# A nanobody against a heavy metal-responsive regulator

The target is a heavy metal-responsive transcriptional regulator from Alphaproteobacteria, possibly just one domain of it.

Target sequence: MVPVMLISQIAKQTGVTKDAIRHYVNLGLLRPTPRRAGSRVYKDFSEQDSERLKWIIMGKSLGFTLSEIEHYLTMFMDNNLSREDAAEMFRAKLSEVEDRINQLQTIKARLTEKLETTYSE

Starting nanobody: QVQLQESGGGLVQAGGSLRLSCAASGSTFGISDMGWYRQAPGKQRELVAVIDGDFIIYADSVKGRFTISRDNAKNTVYLQMDSLRPEDTAVYYCNAETTGYPAEFYWGQGTQVTVSS

Structure prediction before any mutation:
């Protein structure tokens, strides 16, 4: 049996806002089960949804795009994400971040030069 | 902080077209996905489309009629709306989500689209 949570419960458990959770449901990244109770329809979030949300949170915090997150969630959910696949995923992202740091360092150097040559005269 | 400014709404006859634009300004470095939601009177706000690079999602009700695109250099998202129907009448809201945790969601003020028969 898989325990289920209402949106308020998974929001509290994870520290993620309800708006963010609804957005990820709309994107198909979370797949809660609809359940009718009287005139209301609730969305029941499983422990699997909680784990998917943790992956989304971690991915966004490390600068992964939604496309990358969707891809790796699919691999994770299909049990196709080996330790080596996960390591390669992080190595690729690290390389991307290092390239961006180098680009920003170049921009910083050029701005510093502008201030020294143009606006110190 | 991110500010979102929509434009391009208005009144159009059924079967017509409109193009919405939304420009993001402020601290835009961390923006990941951008998109459009809409809210018709008396209804809940619903997703229309989202784009983040090659990741694109459309609501079923607009597939084949609406096209989302994005100019990342300008941090501007566009919604080309073709074959408009009266049921597309709504306030259209631009949204943006930032990278980081917790993710921050920013909403524009909305632009009215009215499709007359």
């Amino acid at each position: 049996m898989v325990p289920v949570m209402l949106i308020s419960q998974i929001a509290k458990q994870t520290g993620v806002t309800k708006d963010a959770i609804r957005h990820y449901v709309n994107l198909g990244l979370l797949r809660p089960t609809p359940r009718r109770a009287g005139s209301r329809v609730y969305k029941d979030f499983s422990e699997q949804d909680s784990e998917r949300l943790k992956w989304i949170i971690m991915g966004k915090s490390l600068g992964f795009t939604l496309s990358e997150i969707e891809h790796y969630l699919t691999m994770f959910m299909d049990n196709n994400l080996s330790r080596e696949d996960a390591a390669e995923m992080f190595r690729a992202k690290l390389s991307e971040v290092e390239d961006r740091i180098n680009q920003l360092q170049t921009i910083k150097a050029r701005l510093t030069e502008k201030l020294e040559t143009t606006y110190s005269e | 902080q991110v500010q979102l400014q929509e434009s391009g709404g208005g009144l159009v006859q059924a079967g017509g077209s409109l193009r919405l634009s939304c420009a993001a300004s402020g601290s835009t470095f961390g923006i990941s996905d951008m998109g459009w939601y809409r809210q018709a009177p008396g209804k809940q706000r619903e997703l229309v489309a989202v784009i983040d690079g090659d990741f694109i999602i459309y609501a079923d009700s607009v597939k084949g009629r609406f096209t989302i695109s994005r100019d990342n250099a300008k941090n501007t998202v566009y919604l080309q709306m073709d074959s408009l129907r009266p049921e597309d009448t709504a306030v259209y809201y631009c949204n943006a989500e930032t990278t980081g945790y917790p993710a921050e969601f920013y909403w524009g003020q909305g632009t009215q689209v009215t499709v007359s028969s």

The site is a mostly helical surface, with polar H23, Y24 and N26, hydrophobic L27 and L66, and charged K60 and E70. Numbering is sequential along each chain, without an antibody scheme. Mutations are always in the binder, and target residues are called out as such. Every structure and every effect on binding here is computed, not measured.

## The CDR loops around target K60

Problem: How would you describe the impact of F29D + D33N + D52Q on binding?

Solution: Negligible, the prediction suggests. In CDR1, position 29 leaves target R100. Neutral N33 keeps the hydrogen bond to target H23 but loses the salt bridge to target K60, and S32 also releases that lysine. In CDR2, Q52 still bonds to the target L66 backbone and adds packing on target T65. These CDR1 links to the lysine look dispensable here.

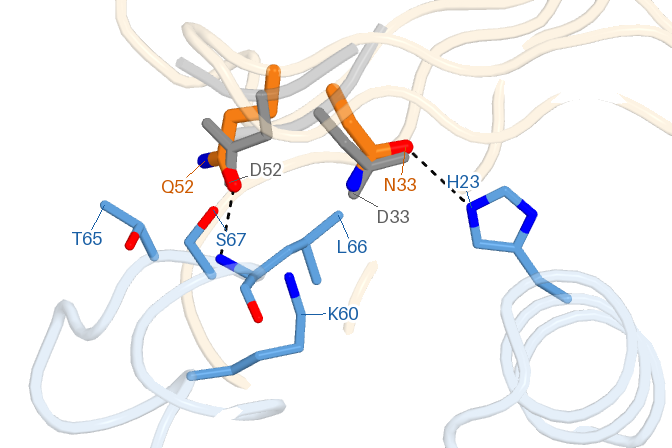
D52Q and D33N near target H23, K60, T65 and L66, with old side chains gray, new ones orange and target residues blue. Throughout, dashed lines are the polar contacts of just the one model drawn; the text follows the consensus of the predictions, so the two can differ.

Problem: Would swapping the running best for the F29D + T99E + Y101T variant improve our hit?

Solution: No, a large predicted setback. No reliable pose emerges. In CDR3, Y101 had packed on target I57 and bonded to the target T14 backbone, while T99 only grazed target K60. Threonine may be too short to replace that tyrosine, but the cause is not isolated.

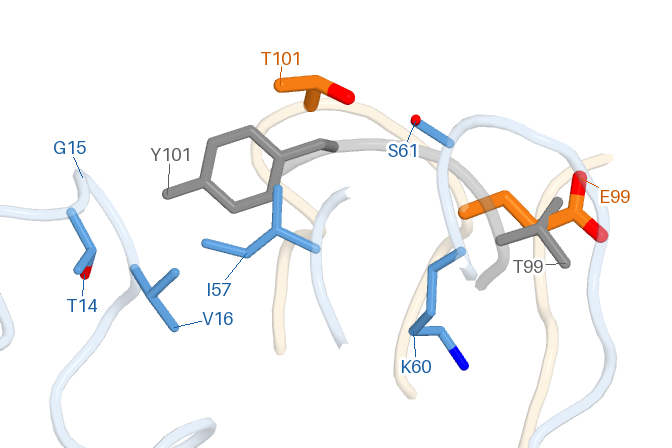
Y101T and T99E near target T14, I57 and K60.

Problem: Compared with the running best, has F29P + D33E + A103Y improved binding?

Solution: No, predicted binding declines sharply, and the model cannot place the binder confidently. E33 keeps the charge of D33 but is longer, which may disturb its fit among target H23, K60 and L66. Proline could also distort CDR1, and Y103 adds bulk near target Y24.

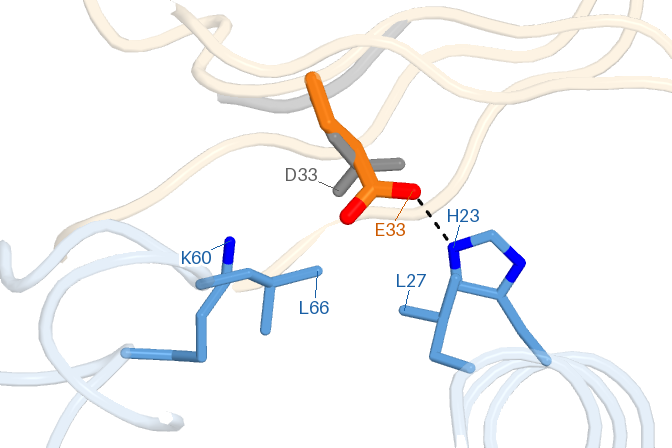
D33E among target H23, L27, K60 and L66.

## CDR2 and CDR3, from target I57 to E70

Problem: What is the impact of F55Y + I57R + E104Q?

Solution: Positive, by prediction, and this becomes the running best. In CDR2, R57 trades isoleucine's packing on target L27 for a salt bridge with target E70. Y55 also leaves that leucine but still lies against target L66, S67 and E70, and D52 adds packing on target T65. Position 104 makes no lasting contact before or after. The new charge pair is a plausible source of the gain.

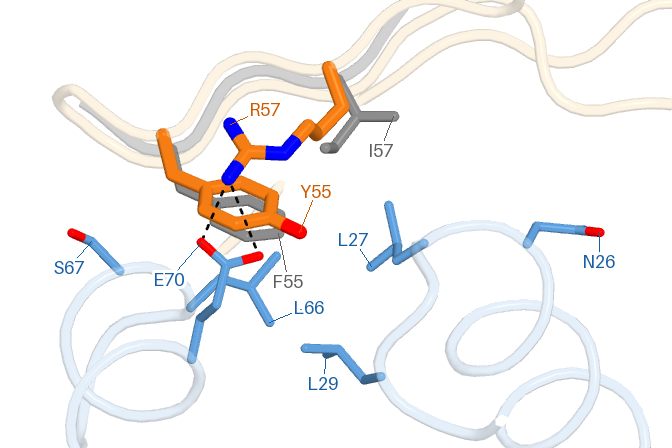
F55Y and I57R near target L27, L66, S67 and E70.

Problem: Would switching to G100I + A103F improve our hit?

Solution: No, the predicted change is lateral. F103 packs on target I57, K60 and S61, which alanine hardly reached. I100 makes no stable contact, and D52 slips off target T65. Extra hydrophobic contact brings no net benefit here.

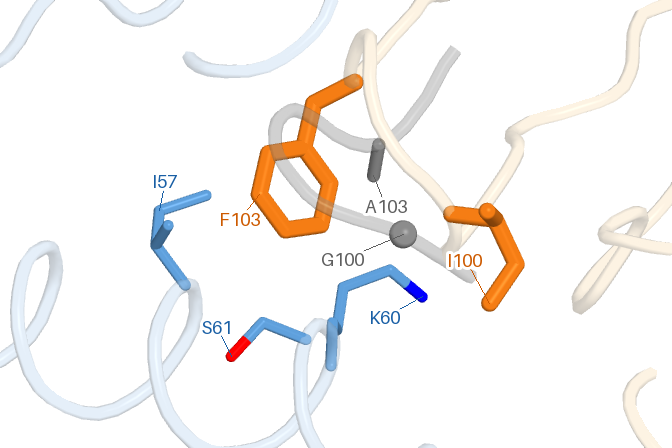
A103F and G100I beside target I57, K60 and S61.

Problem: Has Y55K + E97Q improved binding over the running best?

Solution: No, predicted binding falls steeply. K55 touches only target S67, losing the ring's broader packing. In CDR3, Q97 keeps the hydrogen bond to target Y24, but an amide cannot form the salt bridge to target K60. Either loss could matter, and a new bond from R57 to the target L27 backbone does not compensate.

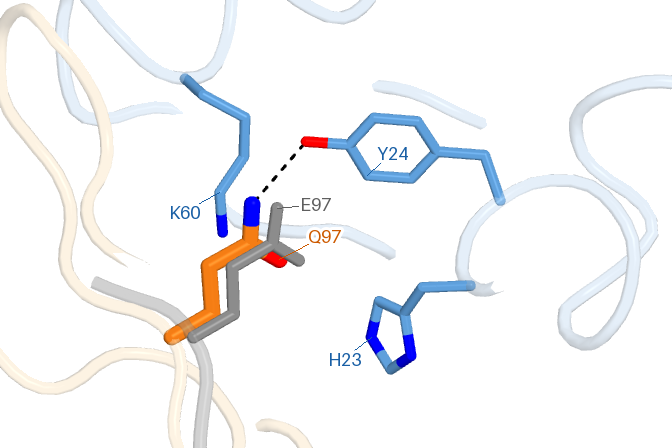
E97Q beside target H23, Y24 and K60.

## The CDR3 tip and CDR1

Problem: How does T99N + G100S + P102Q affect binding?

Solution: Negligibly, in the model. N99 now packs on target K60, S100 only brushes the surface, and Q102 loses proline's faint touch on target G15. D52 leaves target T65. The loop tip seems tolerant of these neutral polar residues.

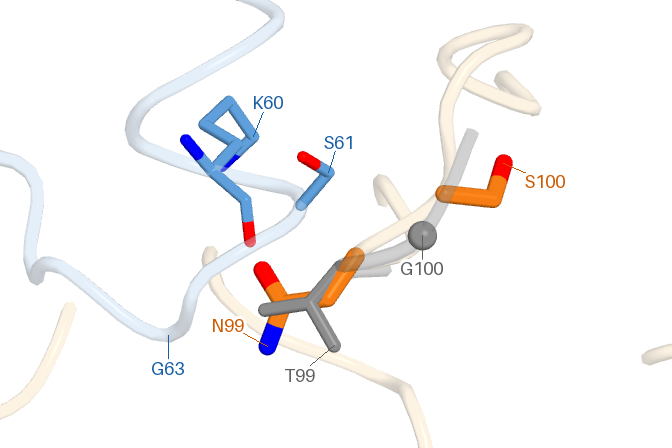
T99N and G100S near target K60, S61 and G63.

Problem: Would F29S + G100Y + Y101D make a better hit?

Solution: Yes, a predicted improvement and the new running best. S29 gives up packing that had shifted to target L104. Y100, like glycine, only skims target K60 and S61, while D101 loses tyrosine's packing on target I57. D52 leaves target T65. These contacts, mostly losses, do not explain the gain.

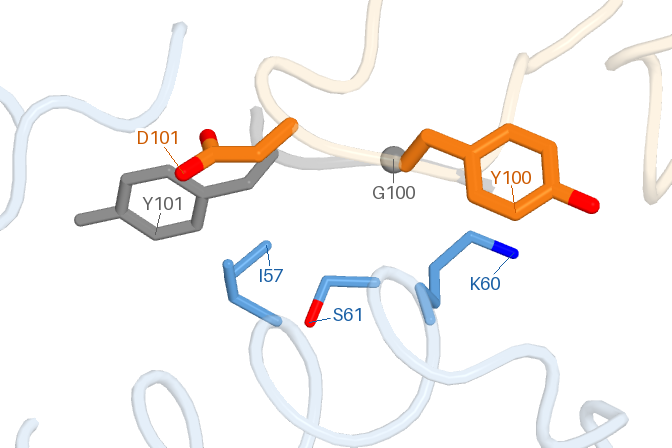
G100Y and Y101D near target I57, K60 and S61.

## The surface from target H23 to L66

Problem: Does D52R + Y100W + F105L bind better than the running best?

Solution: No, it is predicted to be far worse, with no dependable pose. D52 had bonded to the target L66 backbone, and arginine is longer and oppositely charged, near target K60. That is a plausible culprit, though W100 also adds bulk and L105 removes a ring from target D19 and H23.

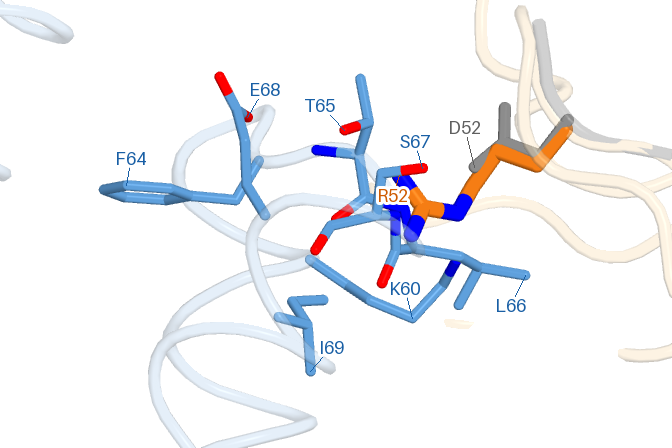
D52R, overlaid on the running best's pose, near target K60, T65 and L66.

Problem: What is the impact of S32W + D33Y + D52Y?

Solution: Strongly negative, most likely, as the model settles on no convincing complex. Three small polar residues had bonded to target K60, H23 and the L66 backbone. Three large rings probably crowd that space.

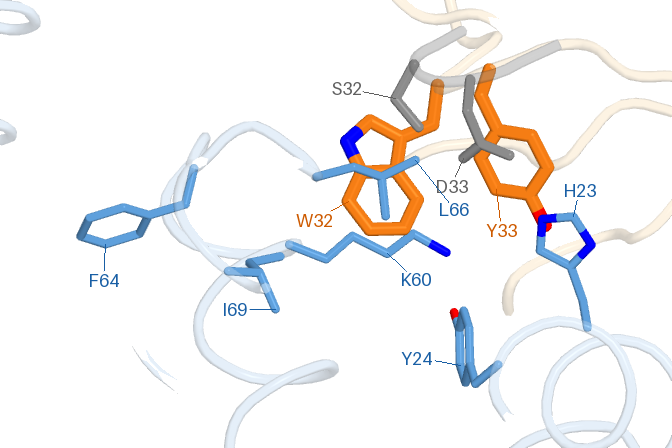
S32W and D33Y near target H23, K60 and L66.

Problem: Would moving to S32N + Y55K + F105Y improve our hit?

Solution: No, a major predicted setback, with the binder's placement uncertain. N32 alters a hydrogen-bond partner of target K60, and Y105 adds a hydroxyl near target D19 and H23. Lysine again replaces the ring on target L66, so suspicion of Y55K grows, though it is never tested alone.

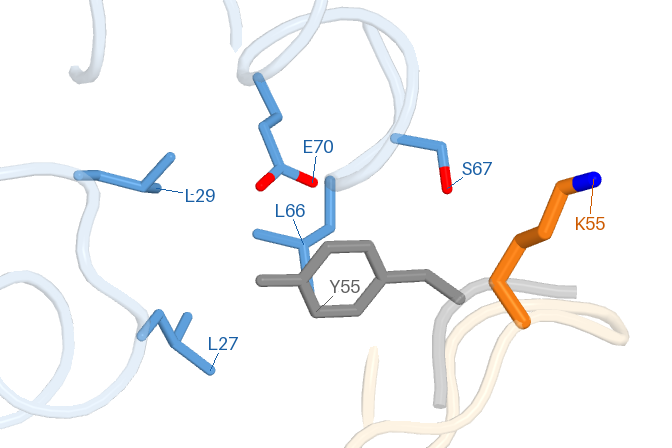
Y55K near target L27, L66, S67 and E70.

Problem: Has D33A + F105L improved binding?

Solution: Yes, predicted binding improves, making this the running best. A33 still packs on target L66 but gives up its bonds to target H23 and K60. L105 packs on target A20 and H23, where phenylalanine met target D19 and H23. E97 gains a hydrogen bond to target H23 and P102 packs on target I57, while W107 loses its bond to target D19. The smaller side chains may let CDR3 settle differently.

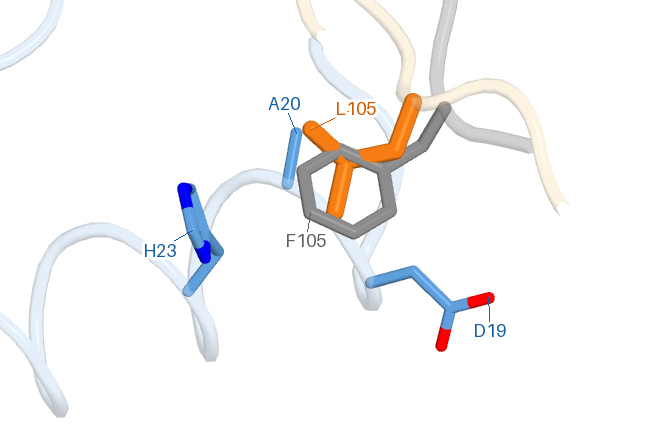
F105L beside target D19, A20 and H23.

## CDR3 and CDR2 across the site

Problem: How would you describe the effect of E97H + P102Y + A103F?

Solution: Strongly negative, by prediction. H97 keeps the bond to target Y24 but loses those to target H23 and K60. Y102 and F103 both pack on target I57, and position 103 retains its backbone bonds to target T17. D52 now pairs with target K60, yet this does not rescue the variant, which again points to the acid at 97.

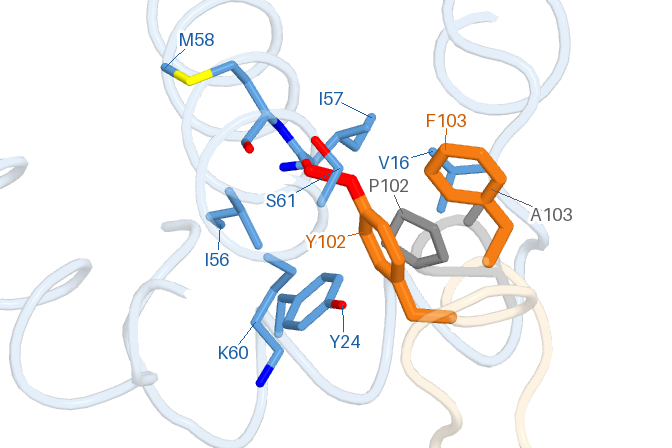
A103F and P102Y near target V16, I57 and K60.

Problem: Would D54N + R57S + L105H give a better hit?

Solution: No, the prediction is much worse and offers no trustworthy pose. Serine cannot replace the salt bridge from R57 to target E70, and histidine is more polar than the leucine resting on target A20 and H23. D54 only grazed target S67, so it seems the least likely cause.

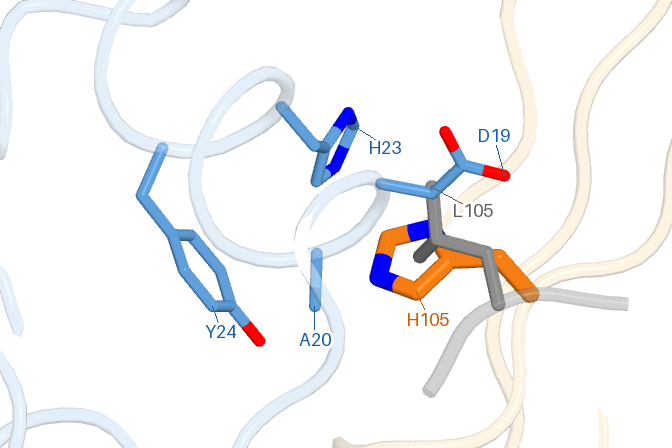
L105H beside target D19, A20, H23 and Y24.

Problem: Compared with the running best, has T99S + P102E improved binding?

Solution: No, predicted binding drops markedly. S99 and the Y100 backbone gain hydrogen bonds to target K60. However, E102 loses proline's packing on target I57, A103 loses target V16 and a backbone bond to target T17, and A33 leaves target L66. Proline's rigid ring may help hold this loop in place.

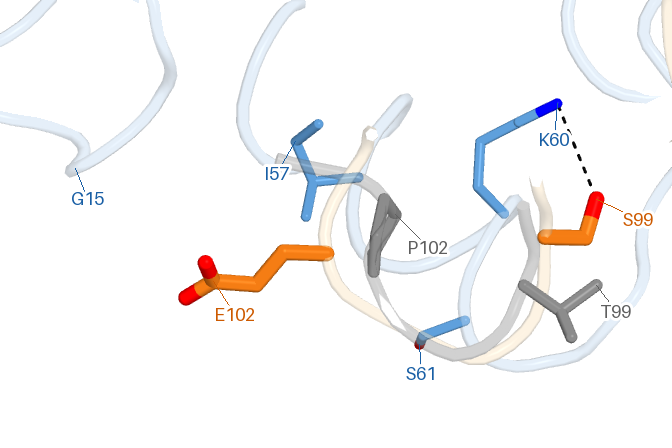
P102E and T99S near target G15, I57 and K60.

Problem: What is the impact of Y55F + Q104E?

Solution: Negligible, in the model. F55 adds contacts with target L27 and E70 and a backbone bond to target S67, while A33 leaves target L66. E104 packs on target T17 as glutamine does. Both mutations restore starting residues, so the earlier gain from F55Y + I57R + E104Q probably owes most to I57R.

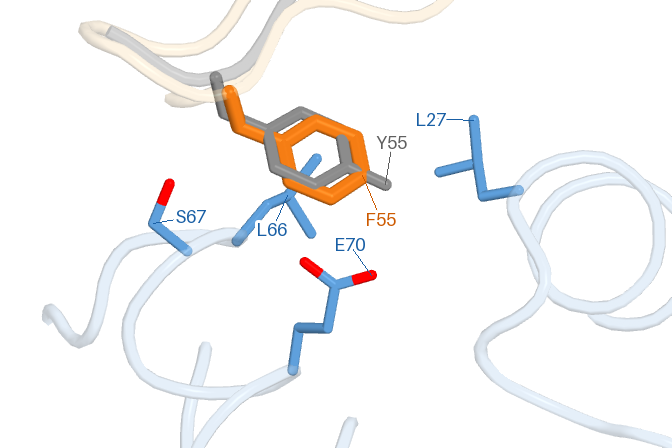
Y55F beside target L27, L66, S67 and E70.

## What the target wants

The overall best carries F29S + D33A + F55Y + I57R + G100Y + Y101D + E104Q + F105L. It is predicted to bind far better than the starting nanobody, with a confidently modelled interface.

Final sequence: QVQLQESGGGLVQAGGSLRLSCAASGSTSGISAMGWYRQAPGKQRELVAVIDGDYIRYADSVKGRFTISRDNAKNTVYLQMDSLRPEDTAVYYCNAETTYDPAQLYWGQGTQVTVSS

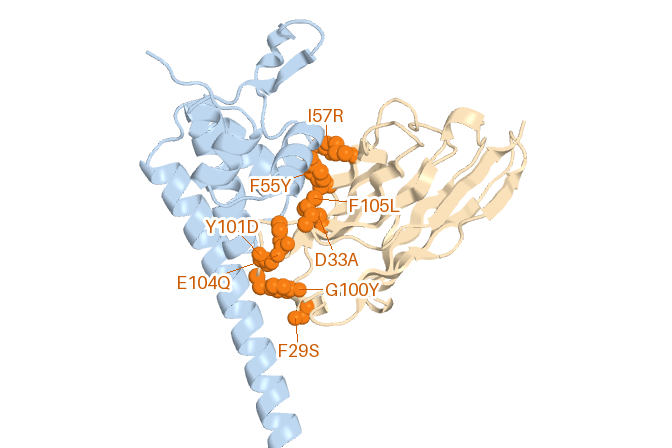
The final complex, with the target pale blue, the binder pale orange and mutated side chains as orange spheres.

The predictions favor two charge pairs: binder E97 with target K60, supported by hydrogen bonds to target H23 and Y24, and binder R57 with target E70. Beside target L66, they favor an aromatic ring at 55, a small residue such as alanine at 33, and aspartate or glutamine at 52 to bond with the backbone.

In CDR3, they favor P102 on target I57, the backbone of 103 paired with target T17, and leucine at 105 on target A20 and H23. Binder Y37, L47 and V50, never varied, cover target H23, N26 and L27. Positions 29 and 100 appear more forgiving.

The predictions argue against removing the charge at 97 or 57, putting lysine at 55, crowding 32, 33 and 52, or placing glutamate at 102. Each warning is an inference, because those mutations always come with others.